The starting design is a 76-residue minibinder that lays its third and fourth helices against a mostly helical patch of the S23 ribosomal protein from Thioalkalivibrio. The structures and outcomes described here are all model predictions, and none comes from an experiment.

Target sequence: MSGARFEDLEVWRRTRTLTASVYALTRDGALFSDQVLCRQMRRSAVSVMSNISEGYERGGNRELINFLSMAKGSAGELRSQIYIAQDAGLLDTQRAGHLRNECVEISRMLAGFIRYLQSGRYKGHKFRIQQSHL

Starting binder: QKLSPKLQKILEKLKGEFDSKEQFEGFVEFIRLAEKAGYKFSSEEEVKYYMELFKDDMKDPEDLLDALKALVKPSQ

Predicted starting complex, target first:
Amino acid sequence: MSGARFEDLEVWRRTRTLTASVYALTRDGALFSDQVLCRQMRRSAVSVMSNISEGYERGGNRELINFLSMAKGSAGELRSQIYIAQDAGLLDTQRAGHLRNECVEISRMLAGFIRYLQSGRYKGHKFRIQQSHL
Amino acid sequence: QKLSPKLQKILEKLKGEFDSKEQFEGFVEFIRLAEKAGYKFSSEEEVKYYMELFKDDMKDPEDLLDALKALVKPSQ
Repeated sequence: MSGARFEDLEVWRRTRTLTASVYALTRDGALFSDQVLCRQMRRSAVSVMSNISEGYERGGNRELINFLSMAKGSAGELRSQIYIAQDAGLLDTQRAGHLRNECVEISRMLAGFIRYLQSGRYKGHKFRIQQSHL
Repeated sequence: QKLSPKLQKILEKLKGEFDSKEQFEGFVEFIRLAEKAGYKFSSEEEVKYYMELFKDDMKDPEDLLDALKALVKPSQ
């Protein structure tokens, strides 16, 4: 299973969960009343997830770096939009904080992955064998 | 945070594989940070795998931790 699929990337799994949360939050409730913001938030979340997938599928380290950089940018857009939702009274402080923290963590993961790829010592997309719970 | 005696023995056994004391100490710090973040290293084979993956890139253990987090979920 040595990193053959983007589904095996922890950062992709985290963006999948984040995207599901954004869709749930924007499907009804207070956020639903602002359809423009809902669509922007959904687009940003999907973009994080899709850019990771596309970069990984293209197979080259330079292309992967470029797509991970775009994914990181989209995580920043979503983080900004969560501030907008909170300030507009459409999202409570606790849920807004949780979602922003997730955006920050995904952004750090992406930055670390980008820096590792830029080191020039990478010898393939190797995925760590799970240690103690296989 | 202190490493277990087993892990200390594994790292001492692998110390000769590093090009410098600074490189070895950077890897030890990466292992400490990873354990604090919930990653467990239970065998010499696992430690050696990450040594070979990262030892030439031991510029900043925290950057390596961020990369590990992007690739692999914690042991729990």

On the binder's helix 3, Leu53 and Phe54 rest against the target's Tyr116, and Asp57 hydrogen-bonds to the target's Ser119. On helix 4, Ala70 and Leu71 meet the target's Phe113, while Asp63 and Asp66 pair with the target's Arg115, and Lys69 with its Glu105. Mutations are always in the binder, and each mutant is made from and compared with the best design so far, which I call the template.

On a first look, Ala70Asp seems to hurt predicted binding. The alanine's methyl group sits among the target's Val11, Met109 and Phe113, and its backbone hydrogen-bonds to the backbone of the target's Glu10 and Val11. The mutant has no reliable placement on the target, probably because a carboxylate would have to give up water in these greasy surroundings with no charge to pair with.

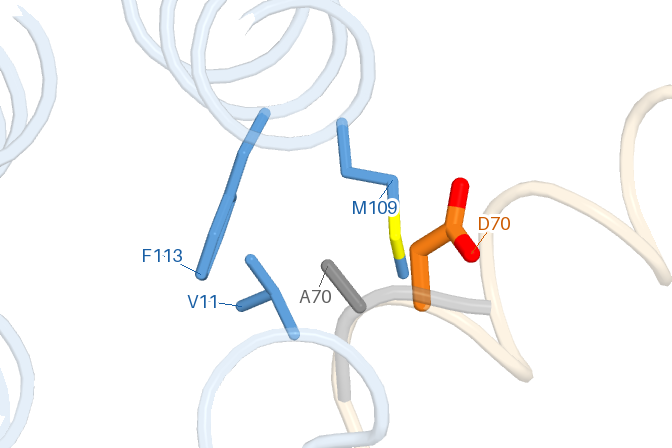
Ala70Asp beside the target's Val11, Met109 and Phe113, with the old side chain in gray, the new one in orange and target residues in blue. Throughout, dashed lines are the polar contacts of just the one model drawn; some don't hold up in repeat predictions, and the text doesn't count them.

With Glu46His and Ala67His, predicted affinity decreases relative to the template. Glu46, on helix 3, only grazes the target's Gln131, and Ala67, on helix 4, lies just within reach of the target's Gly112, Phe113 and Tyr116. This mutant cannot be placed with confidence either. A rigid, polar ring may fit poorly at 67, but the two mutations cannot be separated.

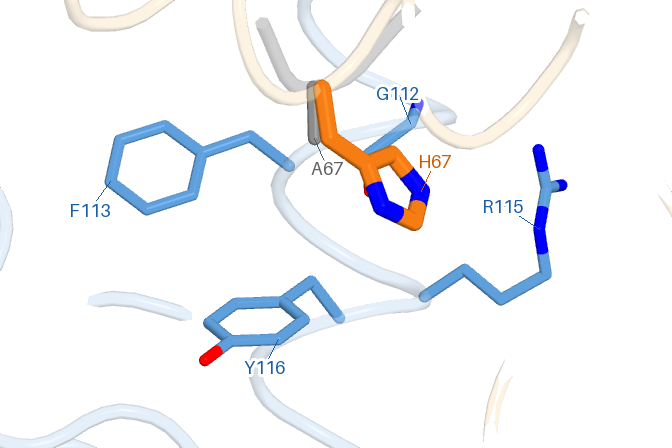
Ala67His with the target's Gly112, Phe113, Arg115 and Tyr116.

Asp57Glu with Ala70Val renders the binder a weaker partner in the prediction, and its position becomes uncertain. Glutamate lengthens the side chain that reached the target's Ser119 and Arg121. Valine keeps position 70 nonpolar, but its branch could crowd the close backbone approach there. Either might be responsible.

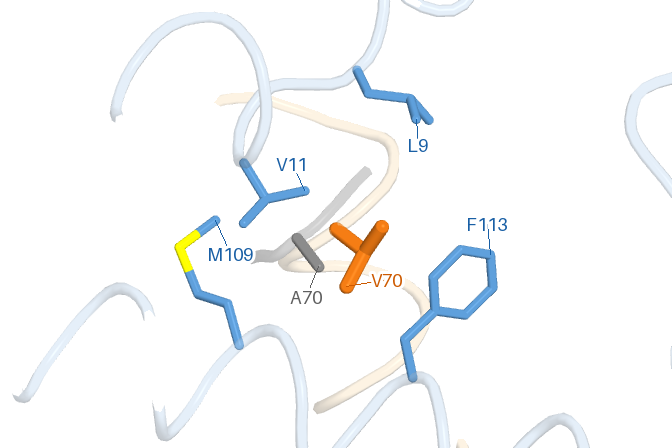
Ala70Val with the target's Leu9, Val11, Met109 and Phe113.

Asp66Glu, Lys69Asn and Ala70Asn yield a binder expected to grip less firmly than the template. No dependable complex emerges, so I can only reason from the old contacts. Glutamate keeps the charge that paired with the target's Arg115, but asparagine at 69 cannot form the salt bridge to the target's Glu105, and at 70 it puts a polar group into a nonpolar niche.

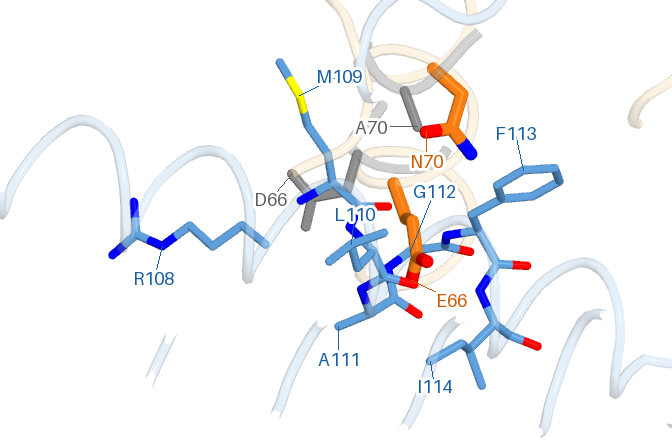
Ala70Asn and Asp66Glu, laid onto the template's pose, near the target's Arg108, Met109, Gly112 and Phe113.

Ala67Gln with Lys69Ala looks harmful to modelled binding, and again the docking is unresolved. Lys69 does two jobs, pairing its amine with the target's Glu105 and laying its carbon chain on the target's Met109. Alanine is too short to replace either, though the polar glutamine at 67 may share the blame.

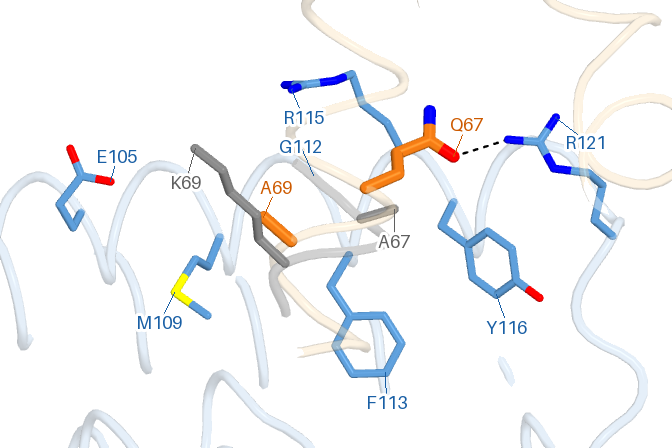
Ala67Gln and Lys69Ala with the target's Glu105, Met109, Gly112, Phe113 and Tyr116.

After Phe41Met, Leu53Tyr and Lys73Arg, computed affinity is about maintained, and the template stays. The binder shifts, with Tyr53 now lying against the target's Lys126 and Phe127 while keeping its backbone hydrogen bond to the target's Tyr116. Arg73, just beyond helix 4, gains a salt bridge to the target's Glu10 but also approaches the like charge of its Arg13, so the effects may cancel. Loop position 41 has no lasting contact in either form.

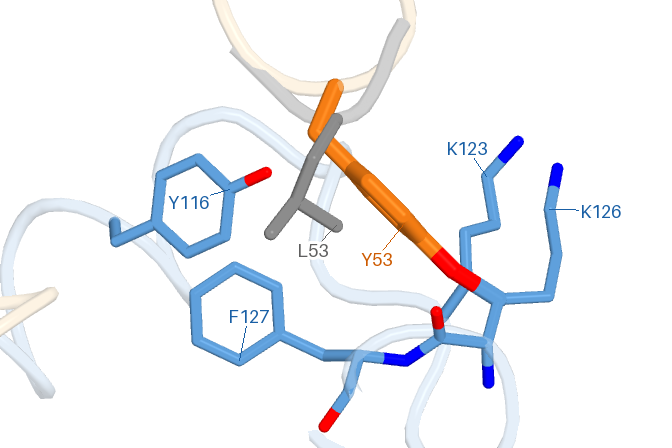
Leu53Tyr with the target's Tyr116, Lys123, Lys126 and Phe127.

Asp57Val makes the binder more potent in predicted binding and gives a new template. Valine surrenders the hydrogen bond to the target's Ser119 and simply packs against that serine and Arg121. The binder resettles: its Asp56 pairs with the target's Arg121, Leu53 leans on the same arginine, and Tyr50 reaches the target's Phe127. It loses Leu53's backbone bond and Phe54's contact to the target's Tyr116, along with Asp66's salt bridge. I infer that a nonpolar group at 57 allows a better overall seating, worth more than the bonds it costs.

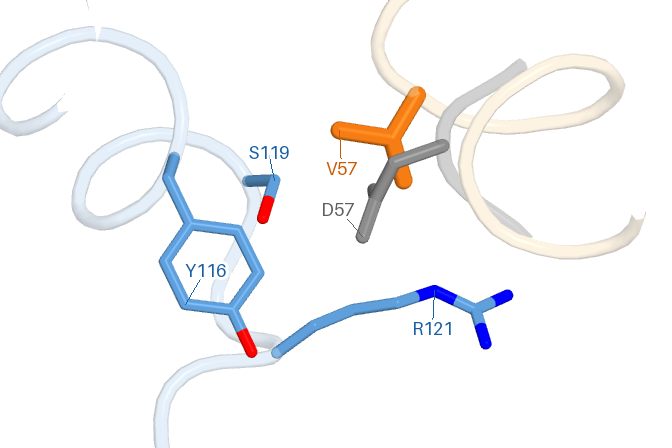
Asp57Val with the target's Tyr116, Ser119 and Arg121.

Asp63Glu with Ala70Trp produces a far looser predicted grip than the new template has, with no credible docked arrangement. Glutamate preserves the charge facing the target's Arg115, whereas tryptophan brings the largest side chain to the spot where the two backbones meet. Crowding at 70 is the likelier cause, consistent with the losses accompanying the other replacements there.

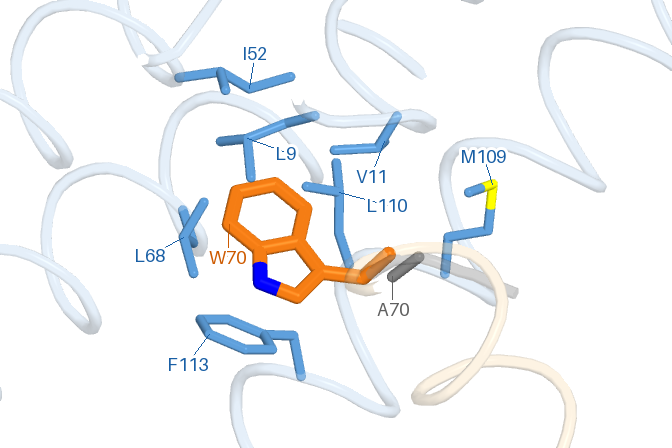
Ala70Trp among the target's Leu9, Val11, Met109, Leu110 and Phe113.

Tyr50Val, Leu53Phe and Leu68Ala together appear to hurt predicted binding badly. In the template all three positions touch the target's Phe127, and Leu53 also contacts its Tyr116 and Arg121. The mutant has no trustworthy pose. Shrinking two side chains plausibly strips away packing, and since tyrosine at 53 was tolerated in an earlier background, I would not single out the new ring.

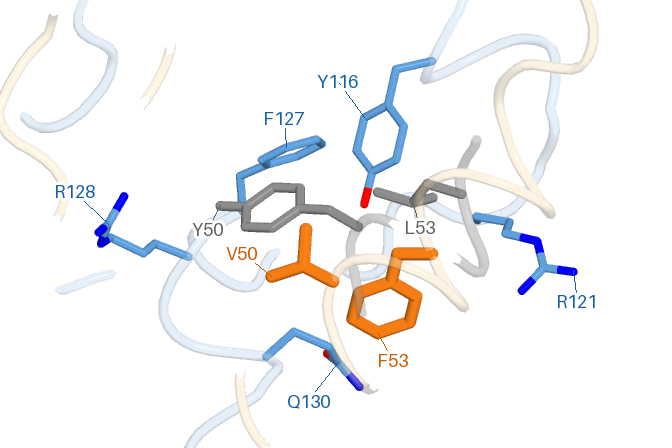
Leu53Phe and Tyr50Val, laid onto the template's pose, with the target's Tyr116, Arg121 and Phe127.

Modelled affinity falls with Asp56Ser, Leu68Ile and Leu71Phe. Phe71 actually reaches more of the target, adding Leu9 and Ile129 to Phe113, Tyr116 and Phe127. However, Ser56 offers only a hydrogen bond to the target's Arg121 in place of a salt bridge, and binder positions 50, 68 and 72 all let go of the target's Phe127. These losses may outweigh both the larger ring's contacts and a new salt bridge from Asp66 to the target's Arg108.

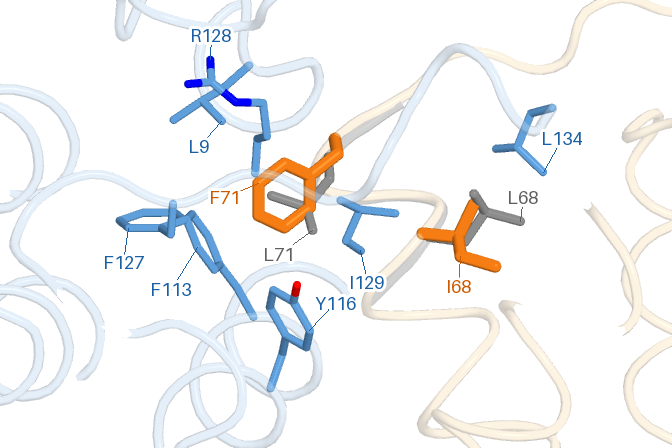
Leu71Phe and Leu68Ile with the target's Leu9, Phe113, Tyr116, Phe127 and Ile129.

Asp63Glu with Asp66Tyr renders the binder more potent by prediction, and both are carried forward. Glu63 keeps the salt bridge to the target's Arg115. Where Asp66 merely rested on the target's Arg108, tyrosine spreads across Glu105, Arg108 and Met109 and hydrogen-bonds to Glu105. A ring suits the carbon stems of these long side chains, so I suspect the tyrosine matters more, although it is not tested alone. Glu63's presence here also strengthens the case against the earlier Trp70.

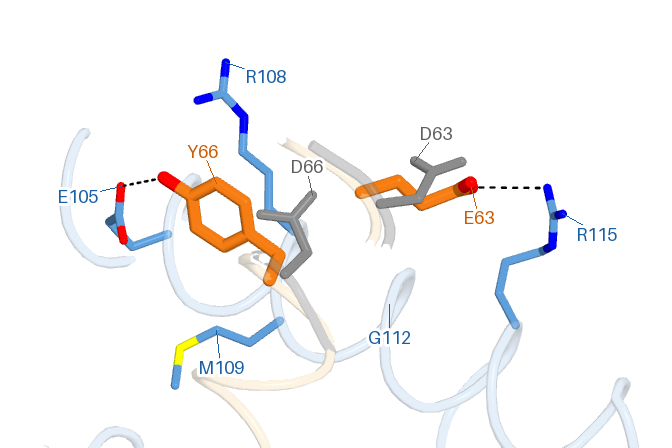
Asp66Tyr and Asp63Glu with the target's Glu105, Arg108, Met109 and Arg115.

Lys40Arg with Tyr49Phe gives a binder expected to hold on about as firmly as the template, and neither is kept from this mutant. Without its hydroxyl, position 49 on helix 3 loses a hydrogen bond to the target's Tyr116 and settles against its Phe127, apparently an even trade. Arg40, in a loop, only brushes the target's Gln131.

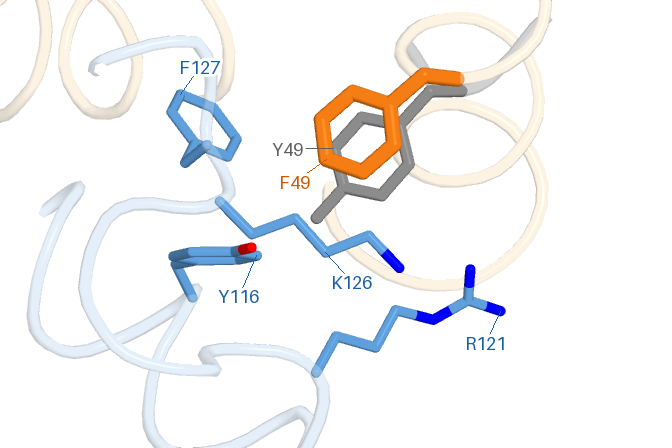
Tyr49Phe with the target's Tyr116, Arg121, Lys126 and Phe127.

Lys40Arg, Glu52Asp and Ala67Met seem to help computed binding, and all three enter the template. Arg40 makes no persistent contact, and Asp52 hardly reaches the target's Arg121. The clearest change is at 67, where alanine touched only the target's Gly112 and methionine extends to Tyr116. Glycine leaves a hollow on a helix surface, which a flexible nonpolar chain may fill better than histidine or glutamine could, though none of the three is tested alone.

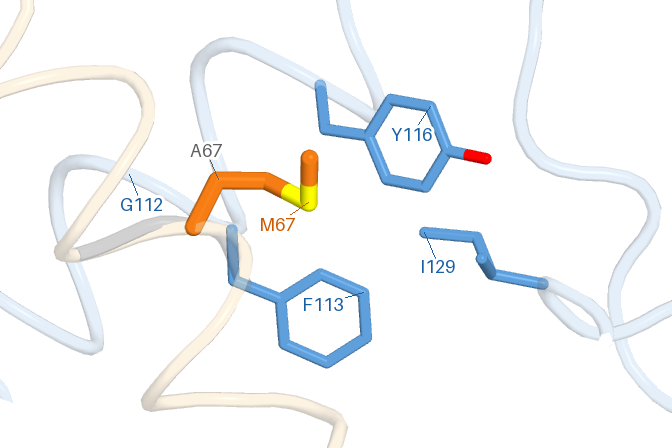
Ala67Met with the target's Gly112, Phe113, Tyr116 and Ile129.

Following Ser42Thr and Met58Phe, predicted affinity increases, and this mutant becomes the template. Loop position 42 has no stable contact before or after. On helix 3, Met58 lay against the target's Arg115 and Tyr116, and phenylalanine keeps both while reaching Gly112. Fuller coverage of that hollow is the likely benefit, even though Glu63 no longer packs against the target's Arg115.

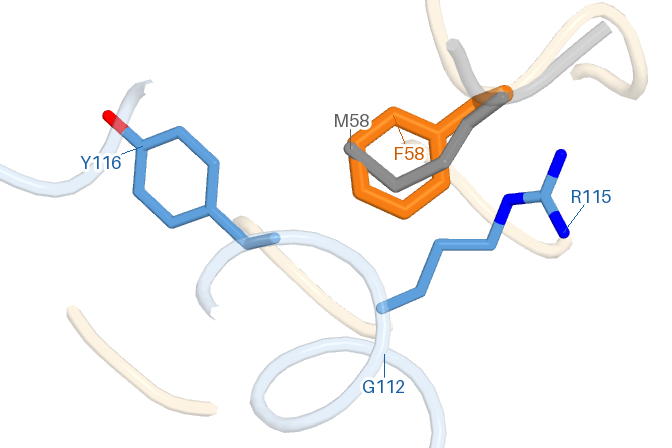
Met58Phe with the target's Gly112, Arg115 and Tyr116.

Tyr50Gln, Phe58Ser and Tyr66Asp leave the binder much less potent in modelled binding. Ser58 loses all the contacts the ring made. Asp66 forms a salt bridge with the target's Arg108, but abandons its Met109 and sits near the like-charged Glu105. Position 50 has no consistent contact either way, so the loss of the rings at 58 and 66 is the more natural explanation.

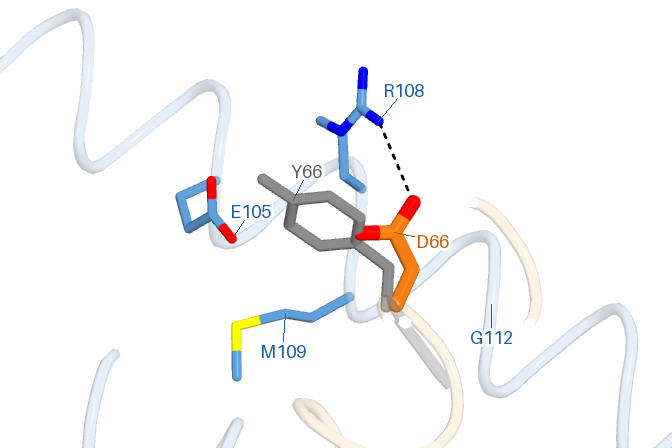
Tyr66Asp with the target's Glu105, Arg108, Met109 and Gly112.

Asp56Trp with Lys73Leu yields a binder predicted to grip far less firmly than the template. Trp56 scarcely meets the target's Arg121, with which aspartate formed a salt bridge, and Leu73 puts a nonpolar group against the target's charged Glu10 and Arg13. Both changes look unsuitable, but the binder's Asp52 takes over the pairing with Arg121, so the contacts do not fully explain the size of the drop.

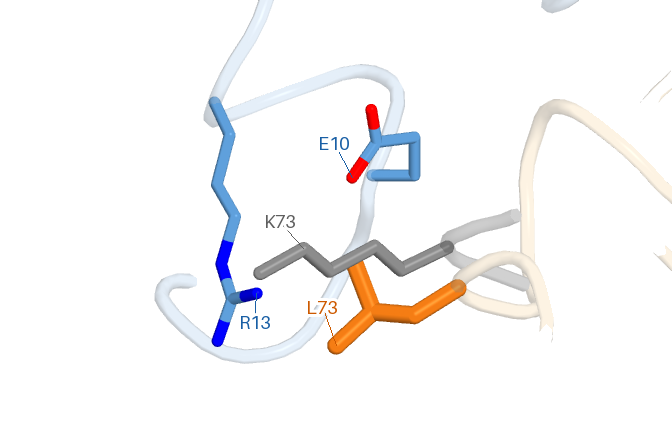
Lys73Leu with the target's Glu10 and Arg13.

The best design is therefore the template carrying Lys40Arg, Ser42Thr, Glu52Asp, Asp57Val, Met58Phe, Asp63Glu, Asp66Tyr and Ala67Met. It is predicted to bind far better than the start, and its interface is modelled with confidence.

Final binder: QKLSPKLQKILEKLKGEFDSKEQFEGFVEFIRLAEKAGYRFTSEEEVKYYMDLFKDVFKDPEELLYMLKALVKPSQ

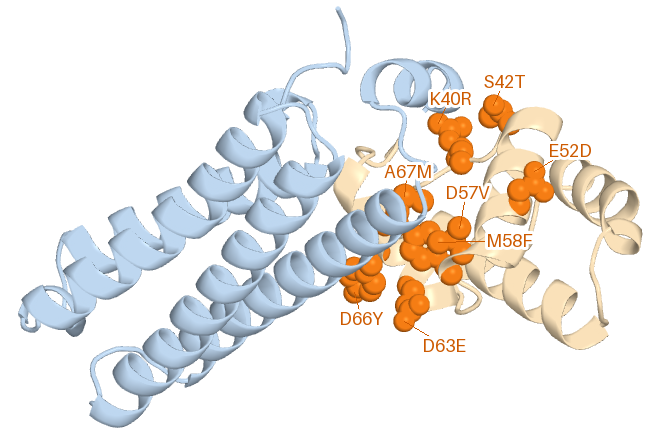
The whole final complex, with the target in pale blue, the binder in pale orange and the side chains that differ from the start as orange spheres.

For this target, the predictions favor nonpolar coverage of the helix face from Met109 to Ser119. The binder supplies it with a small hydrophobic residue at 57, an aromatic ring at 58, a flexible nonpolar chain at 67, and leucines at 53 and 71 against the target's Tyr116. Position 70 is best left as alanine, where the backbone meets that of the target's Glu10 and Val11. Around this core they favor tyrosine at 66 and lysine at 69 for the target's Glu105 and Met109, aspartate at 56 for its Arg121, and a basic residue at 73 near its Glu10. They argue against charge or bulk at 70, polar replacements at 67, trading the rings at 58 and 66 for small polar groups, and removing the charges at 56 and 69, though most of these lessons rest on mutations made in combination.